# Mutating a nanobody against an AfsR/SARP regulator

The target is an AfsR/SARP family transcriptional regulator from Actinomadura.

Target sequence: MNFGILGPLTVWREGERLDLGTPKARVLLAVLLCHAGTPVPEDQLIGALWGDAPPKSAGKNVQTYVHRLRRRLGDPARVVRQGPGYLVSLVRDELDAARFEDLAAQGAPRRRPVSRRRRPAICAKR

Starting nanobody, numbered sequentially along its chain: QVQLVETGGGLVQPGGSLRLSCTASGFTVSDYQMTWYRQAPGKQRELVAVITAGEGNTNYTDSVRGRFTISRDNTKNMVYLQMNSLKPEDTAVYYCNVGLSNSWGQGTQVTVSS

Predicted starting complex, target first:
């Protein structure tokens, strides 16, 4: 499976582009991919989904979006609960931004993506 | 020096069981997310199972859920994949991985054939 965040959000499985569904599902995945390797707390996901106006049921709605995202990916192992949040499970070769960083850094692996030098535009608000 | 060595593969009949082992050196397995991937001939490498750092939460791809169990032994610094009710579709080279690493070991071959 290959994930793209350097341009518009994309997911490819076996040469086919996956339909990620609603804008909320796409925002959820984008935030997780921007923080690949690090759990994203539920309150940060709520902020990304609704900004300053979350519904009363925001926590339950996040769980619903995570469930739908797992179905859309066709691989529930990709999204894992960790502490008060969620993380996406991938290796760096599966994410275009991480591949780009590794090529630019001449193979400096295993770092959390905390580099501030170049961030994808999709991650600027996330 | 970080190293991961997969063992425990072999030839088994459908419905059989195997336990794969991943011996880690150069790091502590409980400090990182650990995963099993597999690659069948002519297919892309696919995620099979994950165990999270610390808490050890697990998840599985749908095709193995209820049949495979990922676990770890922190005293031996090892990760396991218990594979039950094996099917021909499970035939692949199995790899363990640490965190987001792109560095792959040799893997261990699992062949499920009648």
């Amino acid at each position: 499976m290959n994930f793209g965040i350097l341009g518009p959000l994309t997911v490819w499985r076996e040469g086919e582009r996956l339909d990620l569904g609603t804008p909320k599902a796409r925002v959820l995945l984008a935030v997780l991919l921007c923080h690949a390797g690090t759990p994203v707390p539920e309150d940060q996901l709520i902020g990304a989904l609704w900004g300053d106006a979350p519904p009363k049921s925001a926590g339950k709605n996040v769980q619903t979006y995570v469930h739908r995202l797992r179905r859309r990916l066709g691989d529930p192992a990709r999204v894992v609960r960790q502490g008060p949040g969620y993380l996406v499970s991938l290796v760096r070769d599966e994410l275009d931004a991480a591949r780009f960083e590794d090529l630019a850094a001449q193979g400096a692996p295993r770092r959390r993506p905390v580099s501030r030098r170049r961030r994808p535009a999709i991650c600027a608000k996330r | 020096q970080v190293q991961l060595v997969e063992t425990g593969g072999g030839l088994v009949q459908p419905g059989g069981s195997l336990r794969l082992s991943c011996t880690a050196s150069g790091f502590t397995v409980s400090d990182y997310q650990m995963t099993w991937y597999r690659q069948a001939p002519g297919k892309q490498r696919e995620l099979v199972a994950v165990i999270t750092a610390g808490e050890g939460n697990t998840n599985y791809t749908d095709s193995v859920r209820g049949r495979f169990t990922i676990s770890r032994d922190n005293t031996k610094n090892m990760v396991y994949l218990q594979m039950n009710s094996l099917k021909p579709e499970d035939t692949a080279v199995y790899y363990c991985n640490v965190g987001l690493s792109n560095s792959w070991g040799q893997g261990t071959q699992v062949t499920v054939s009648s």

Every structure and binding effect described here is a computational prediction, not a measurement.

## Leu100→Gln

Does Leu100→Gln in CDR3 improve binding over the starting design?

Result: No, predicted binding declines sharply. Leucine rests against the target's Ala36, Gly37, Leu90 and Arg92, and shares a backbone hydrogen bond with Arg92. With glutamine, no reliable bound structure emerges. A polar amide probably suits this largely nonpolar patch poorly.

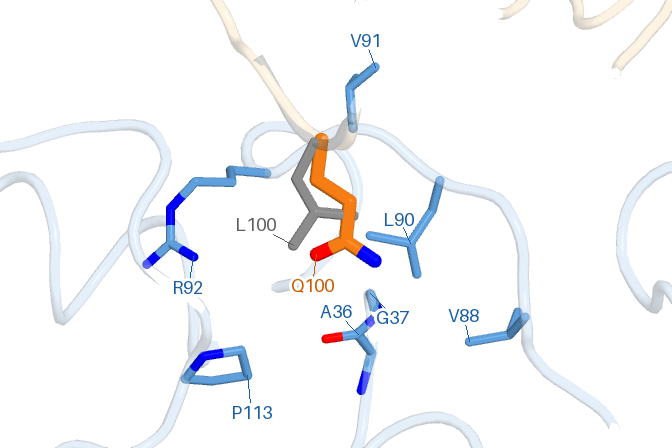
Leu100→Gln overlaid on the earlier pose, with the old side chain gray, the new one orange, and target residues including Ala36, Leu90 and Arg92 blue. Throughout, dashed lines are the polar contacts of just the one model drawn; the text follows the consensus of the predictions, so the two can differ.

## Gln33→Ile

Does Gln33→Ile in CDR1 reduce affinity?

Result: Yes, computed affinity decreases. The mutation trades a hydrogen bond to target Ser89 for packing against target Leu87. Other contacts shift too, and binder Leu100 loses its backbone bond. The new packing apparently does not repay these losses.

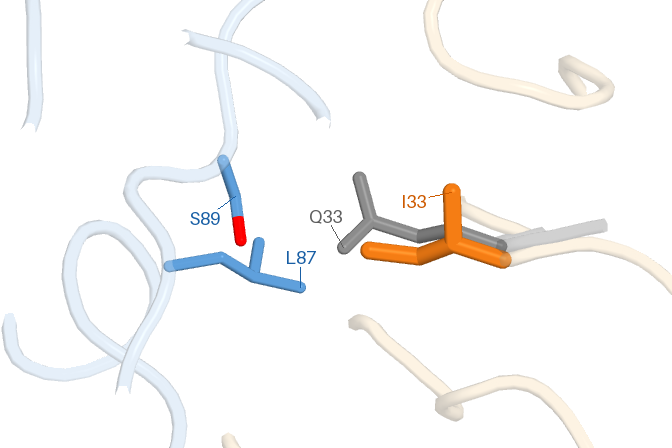
Gln33→Ile beside target Leu87 and Ser89.

## Asn57→Asp

Does the CDR2 variant Asn57→Asp gain or lose affinity?

Result: It is predicted to lose a great deal. Asparagine hydrogen-bonds to the backbone of target Arg81, while aspartate only grazes that stretch. Binder Thr52 and Ala53 also lose their bonds to target Gln82. A charge left without a good partner may be the problem.

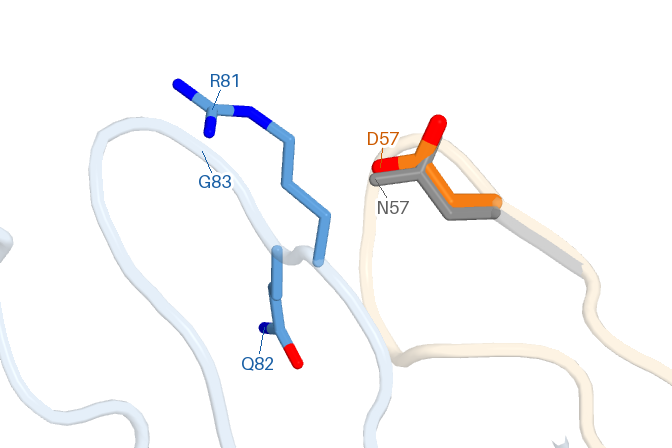
Asn57→Asp near target Arg81, Gln82 and Gly83.

## Asn102→Val

Could Asn102→Val in CDR3 give the binder a tighter hold?

Result: No, the modelled hold is much looser. Asparagine packs against and hydrogen-bonds to target Arg92 and Asp93. Valine keeps only the Arg92 packing, and binder Leu100 loses its backbone bond. This charged surface seems a poor home for a branched hydrocarbon.

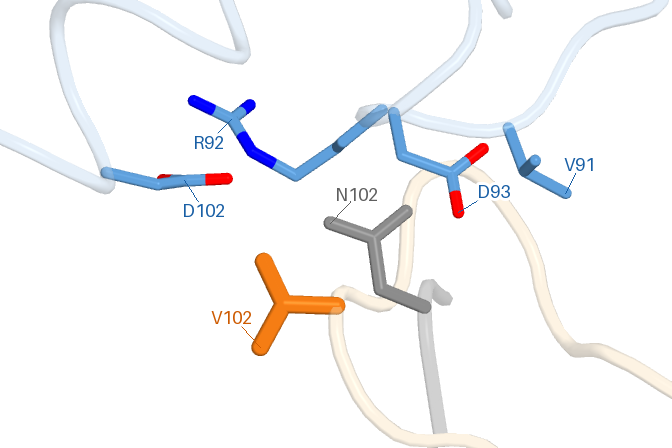
Asn102→Val with target Arg92, Asp93 and Asp102.

## Thr35→Ser

Does Thr35→Ser in CDR1 improve binding?

Result: No, predicted binding falls steeply. Threonine only brushes target Ser89, yet the serine variant has no dependable bound arrangement. The contacts do not explain so large an effect.

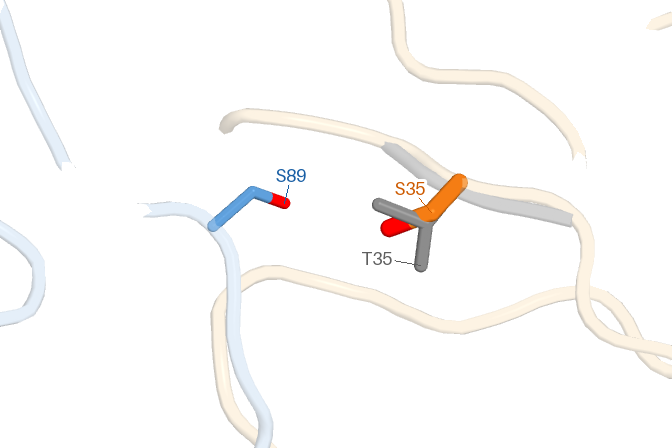
Thr35→Ser overlaid on the earlier pose, near target Ser89.

## Leu100→Ile

Does Leu100→Ile weaken the binder's affinity?

Result: No, computed affinity increases, and this variant becomes the working design. Isoleucine keeps the packing against target Leu90 and Arg92, along with the backbone bond, but gives up contact with Ala36. Elsewhere, binder Val50 meets target Ala77, while CDR2 loses hydrogen bonds to target Gln82 and Val79. Isoleucine's shape may fit better, though the contacts show no obvious advantage.

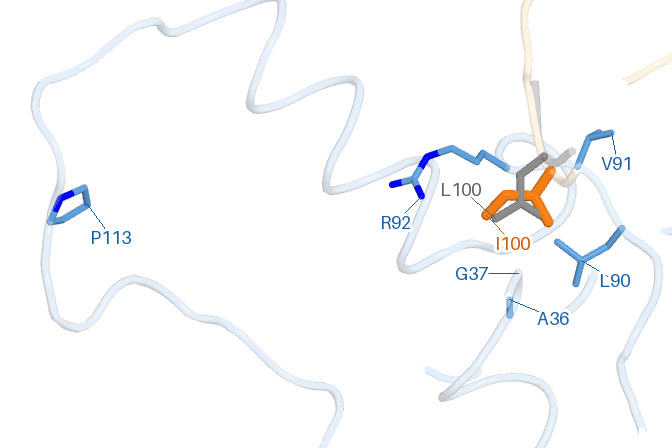
Leu100→Ile among target Ala36, Gly37, Leu90 and Arg92.

## Asn59→Phe

Does adding Asn59→Phe in CDR2 gain or lose affinity?

Result: It gains predicted affinity, so Phe59 joins Ile100 in the working design. Asparagine touches target Pro76, Ala77 and Val80 and hydrogen-bonds to the Pro76 backbone. Phenylalanine leaves Pro76 and lies across Ala77, Val80 and Arg81. Covering their nonpolar surfaces with a ring plausibly outweighs the lost bond.

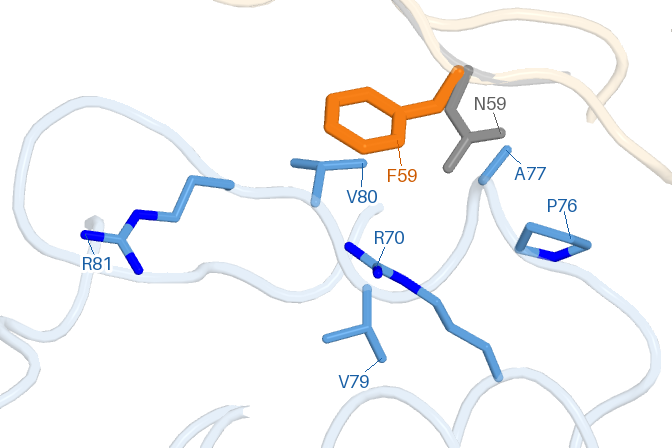
Asn59→Phe beside target Pro76, Ala77, Val80 and Arg81.

## Ser101→Arg

Could Ser101→Arg in CDR3 tighten the hold?

Result: No, the expected hold stays similar, and Ser101 remains. Either residue makes only glancing contact with target Val91, so the added charge finds no partner. Binder Asn102 loses hydrogen bonds without evident cost, suggesting that those bonds alone do not explain its value.

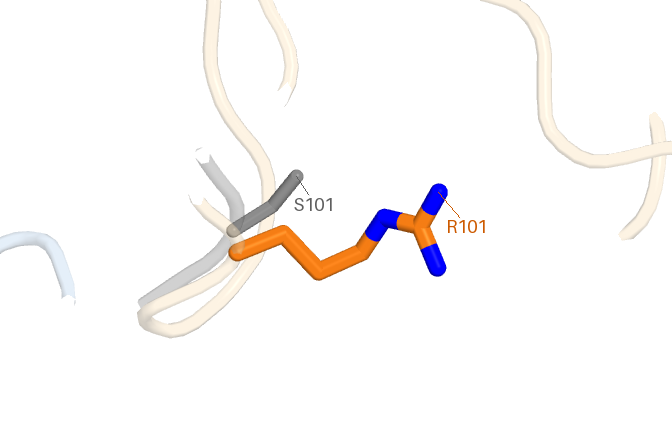
Ser101→Arg, with no target residue close enough to draw.

## Ile100→Val

Does Ile100→Val bind better than the working design?

Result: No, modelled binding is far weaker. Valine retains contact with target Gly37 and Leu90 and the backbone bond to Arg92, but no longer packs against Arg92. It is one carbon smaller, which suggests that reach matters here as well as hydrophobicity.

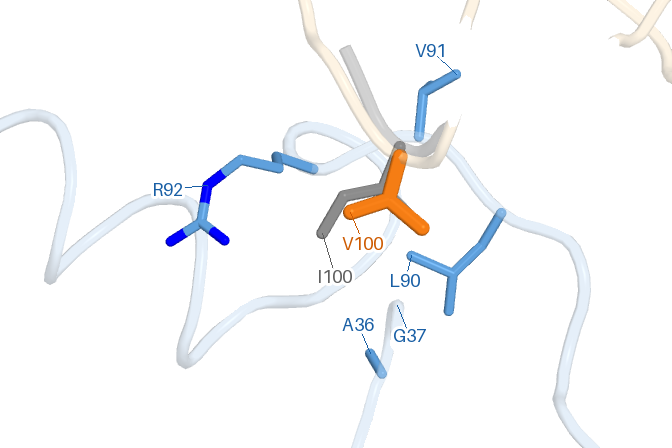
Ile100→Val near target Gly37, Leu90 and Arg92.

## Ile100→Leu

Does Ile100→Leu reduce affinity now that Phe59 is present?

Result: Yes, predicted affinity decreases. Leucine keeps isoleucine's contacts and adds target Ala36, so the contacts do not account for the decline. Still, the preference for isoleucine over leucine holds with or without binder Phe59.

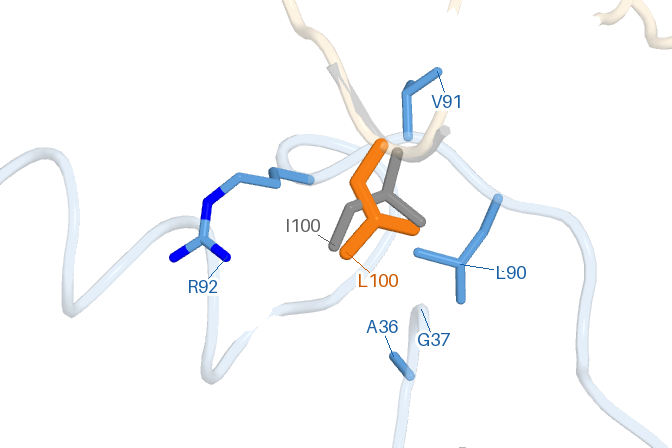
Ile100→Leu with target Ala36, Gly37, Leu90 and Arg92.

## Ile100→Asn

Does the Ile100→Asn variant gain or lose affinity?

Result: Computed affinity drops heavily. Isoleucine nestles against target Gly37, Leu90 and Arg92, whereas the asparagine variant cannot be placed with confidence. As with glutamine, the likely cost is pulling an amide out of water and into a mostly nonpolar site.

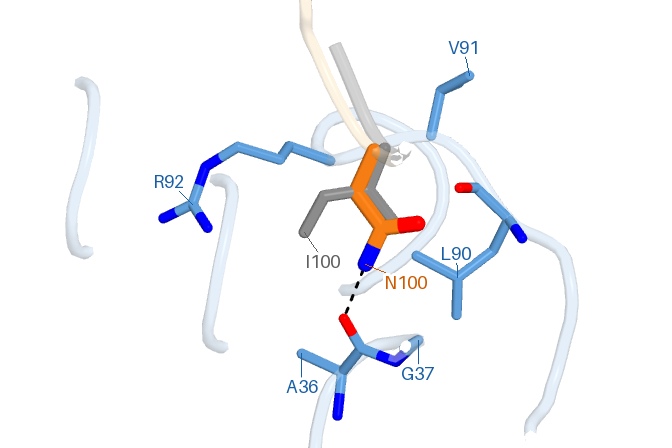
Ile100→Asn near target Gly37, Leu90 and Arg92.

## Gly99→Ile

Could Gly99→Ile in CDR3 give a firmer grip?

Result: No, the predicted grip is about the same, so Gly99 stays. Glycine scarcely reaches target Leu90, while isoleucine packs against Gly37, Leu90 and Val91. Binder Gln33 and Tyr37 gain contacts too, but CDR2 loses some with target Val80 and Arg81. The gains and losses may cancel.

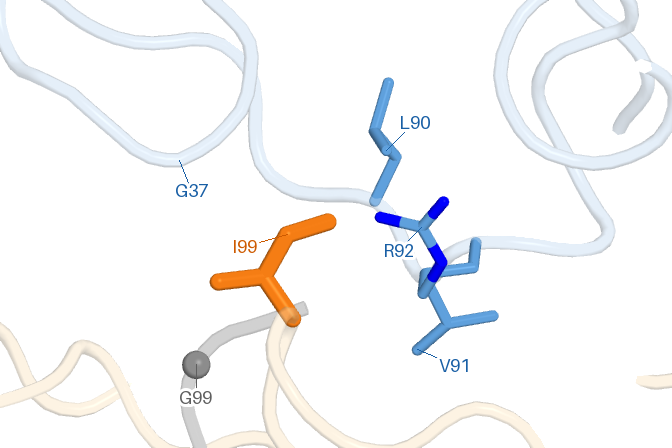
Gly99→Ile beside target Gly37, Leu90 and Val91.

## Asn102→Asp

Does Asn102→Asp improve on the working design?

Result: No, predicted binding declines sharply. In the working design, binder Asn102 hydrogen-bonds to the target's Asp102 and to the backbone of its Arg92 and Asp93. Aspartate loses these bonds and puts a negative charge close to target Asp102, making repulsion the likely cause.

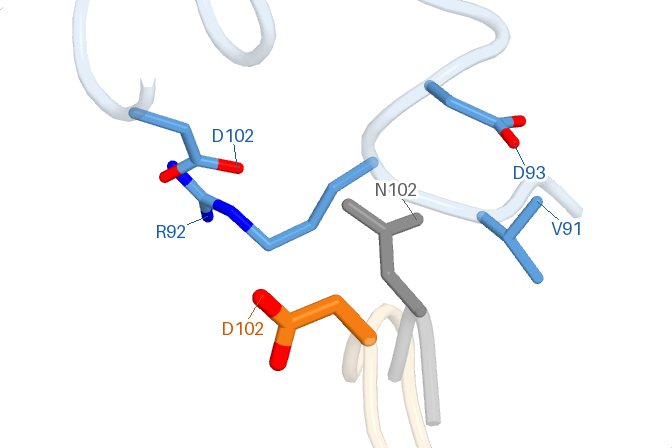
Binder Asn102→Asp with target Arg92, Asp93 and Asp102.

## Ala53→Val

Does Ala53→Val in CDR2 lower affinity?

Result: Yes, modelled affinity decreases. Alanine hardly meets target Gln82, while valine packs against it and hydrogen-bonds to it through the backbone. Binder Asn57, however, loses its bond to target Arg81. The extra bulk may shift the loop unfavorably, though the contacts leave the cause uncertain.

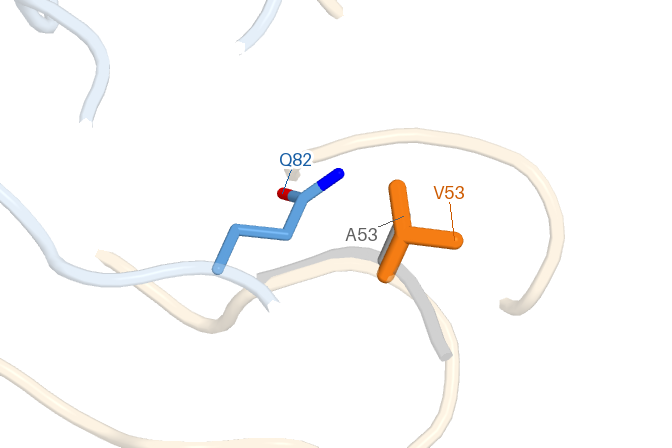
Ala53→Val beside target Gln82.

## Ile100→Phe

Does Ile100→Phe gain or lose affinity relative to the working design?

Result: It gains predicted affinity and is carried forward. Phenylalanine keeps isoleucine's packing against target Gly37, Leu90 and Arg92 and also reaches Ala36, Val91, Leu95 and Ala98. The backbone bond with target Arg92 now comes from binder Ser101. Binder Gln33, Tyr37 and Asn97 add packing, while Asn57 and Asn102 give up bonds to the backbone of target Arg81 and Arg92, respectively. The ring probably fills the nonpolar site more completely than the smaller side chains do.

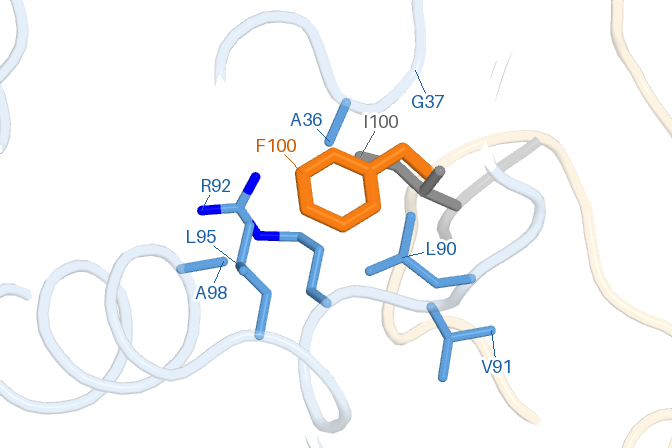
Ile100→Phe among target Ala36, Leu90, Val91, Arg92, Leu95 and Ala98.

## Glu55→Met

Could Glu55→Met in CDR2 strengthen the hold?

Result: No, the computed hold stays similar, and Glu55 is kept. Glutamate hydrogen-bonds to the backbone of target Gly83, whereas methionine makes no lasting target contact. That bond seems to contribute little.

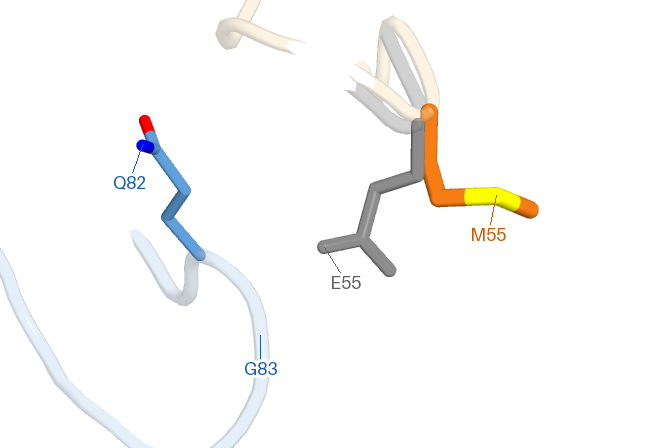
Glu55→Met near target Gln82 and Gly83.

## The final design: Asn59→Phe + Leu100→Phe

The best design overall carries Asn59→Phe + Leu100→Phe, the latter reached by way of isoleucine. It is predicted to bind far better than the starting nanobody, and its interface is modelled with confidence.

Final sequence: QVQLVETGGGLVQPGGSLRLSCTASGFTVSDYQMTWYRQAPGKQRELVAVITAGEGNTFYTDSVRGRFTISRDNTKNMVYLQMNSLKPEDTAVYYCNVGFSNSWGQGTQVTVSS

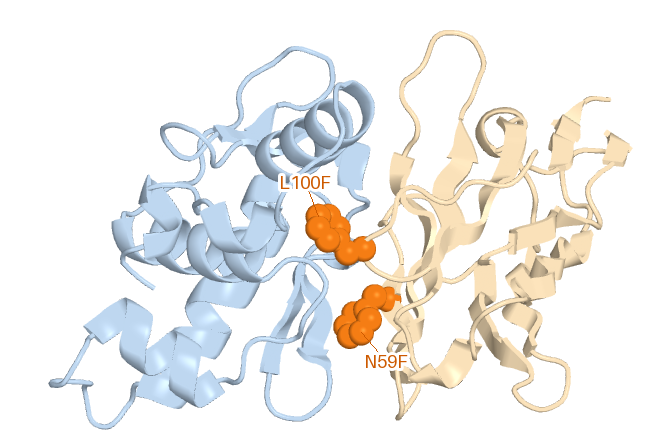
The final complex, with the target pale blue, the binder pale orange, and the side chains from Asn59→Phe + Leu100→Phe as orange spheres.

## What this target wants from a binder

The predictions favor a large hydrophobic side chain at binder position 100, facing the target site around Ala36, Leu90, Arg92 and Leu95. Phenylalanine does best, followed by isoleucine and then leucine. Small valine and the polar amides fare very badly. Phenylalanine is also preferred to asparagine at binder position 59, where it covers target Ala77, Val80 and Arg81.

Around these anchors, the predictions favor neutral polar residues on the binder: Gln33 beside target Ser89, Asn102 beside target Asp93 and Asp102, and Asn57 in CDR2, although its hydrogen bond is absent from the final model. The binder framework also makes contact, with Tyr37 and Trp104 against target Val91 and Leu47 against target Ala77 and Arg78, but no variant tests these positions.

On the binder, the predictions argue against aspartate at 57 or 102, isoleucine at 33, valine at 53 or 102, and serine at 35. The mutations tried at 55, 99 and 101 change little. Extra contacts alone do not ensure better predicted binding, so each gain needs weighing against what shifts elsewhere in the interface.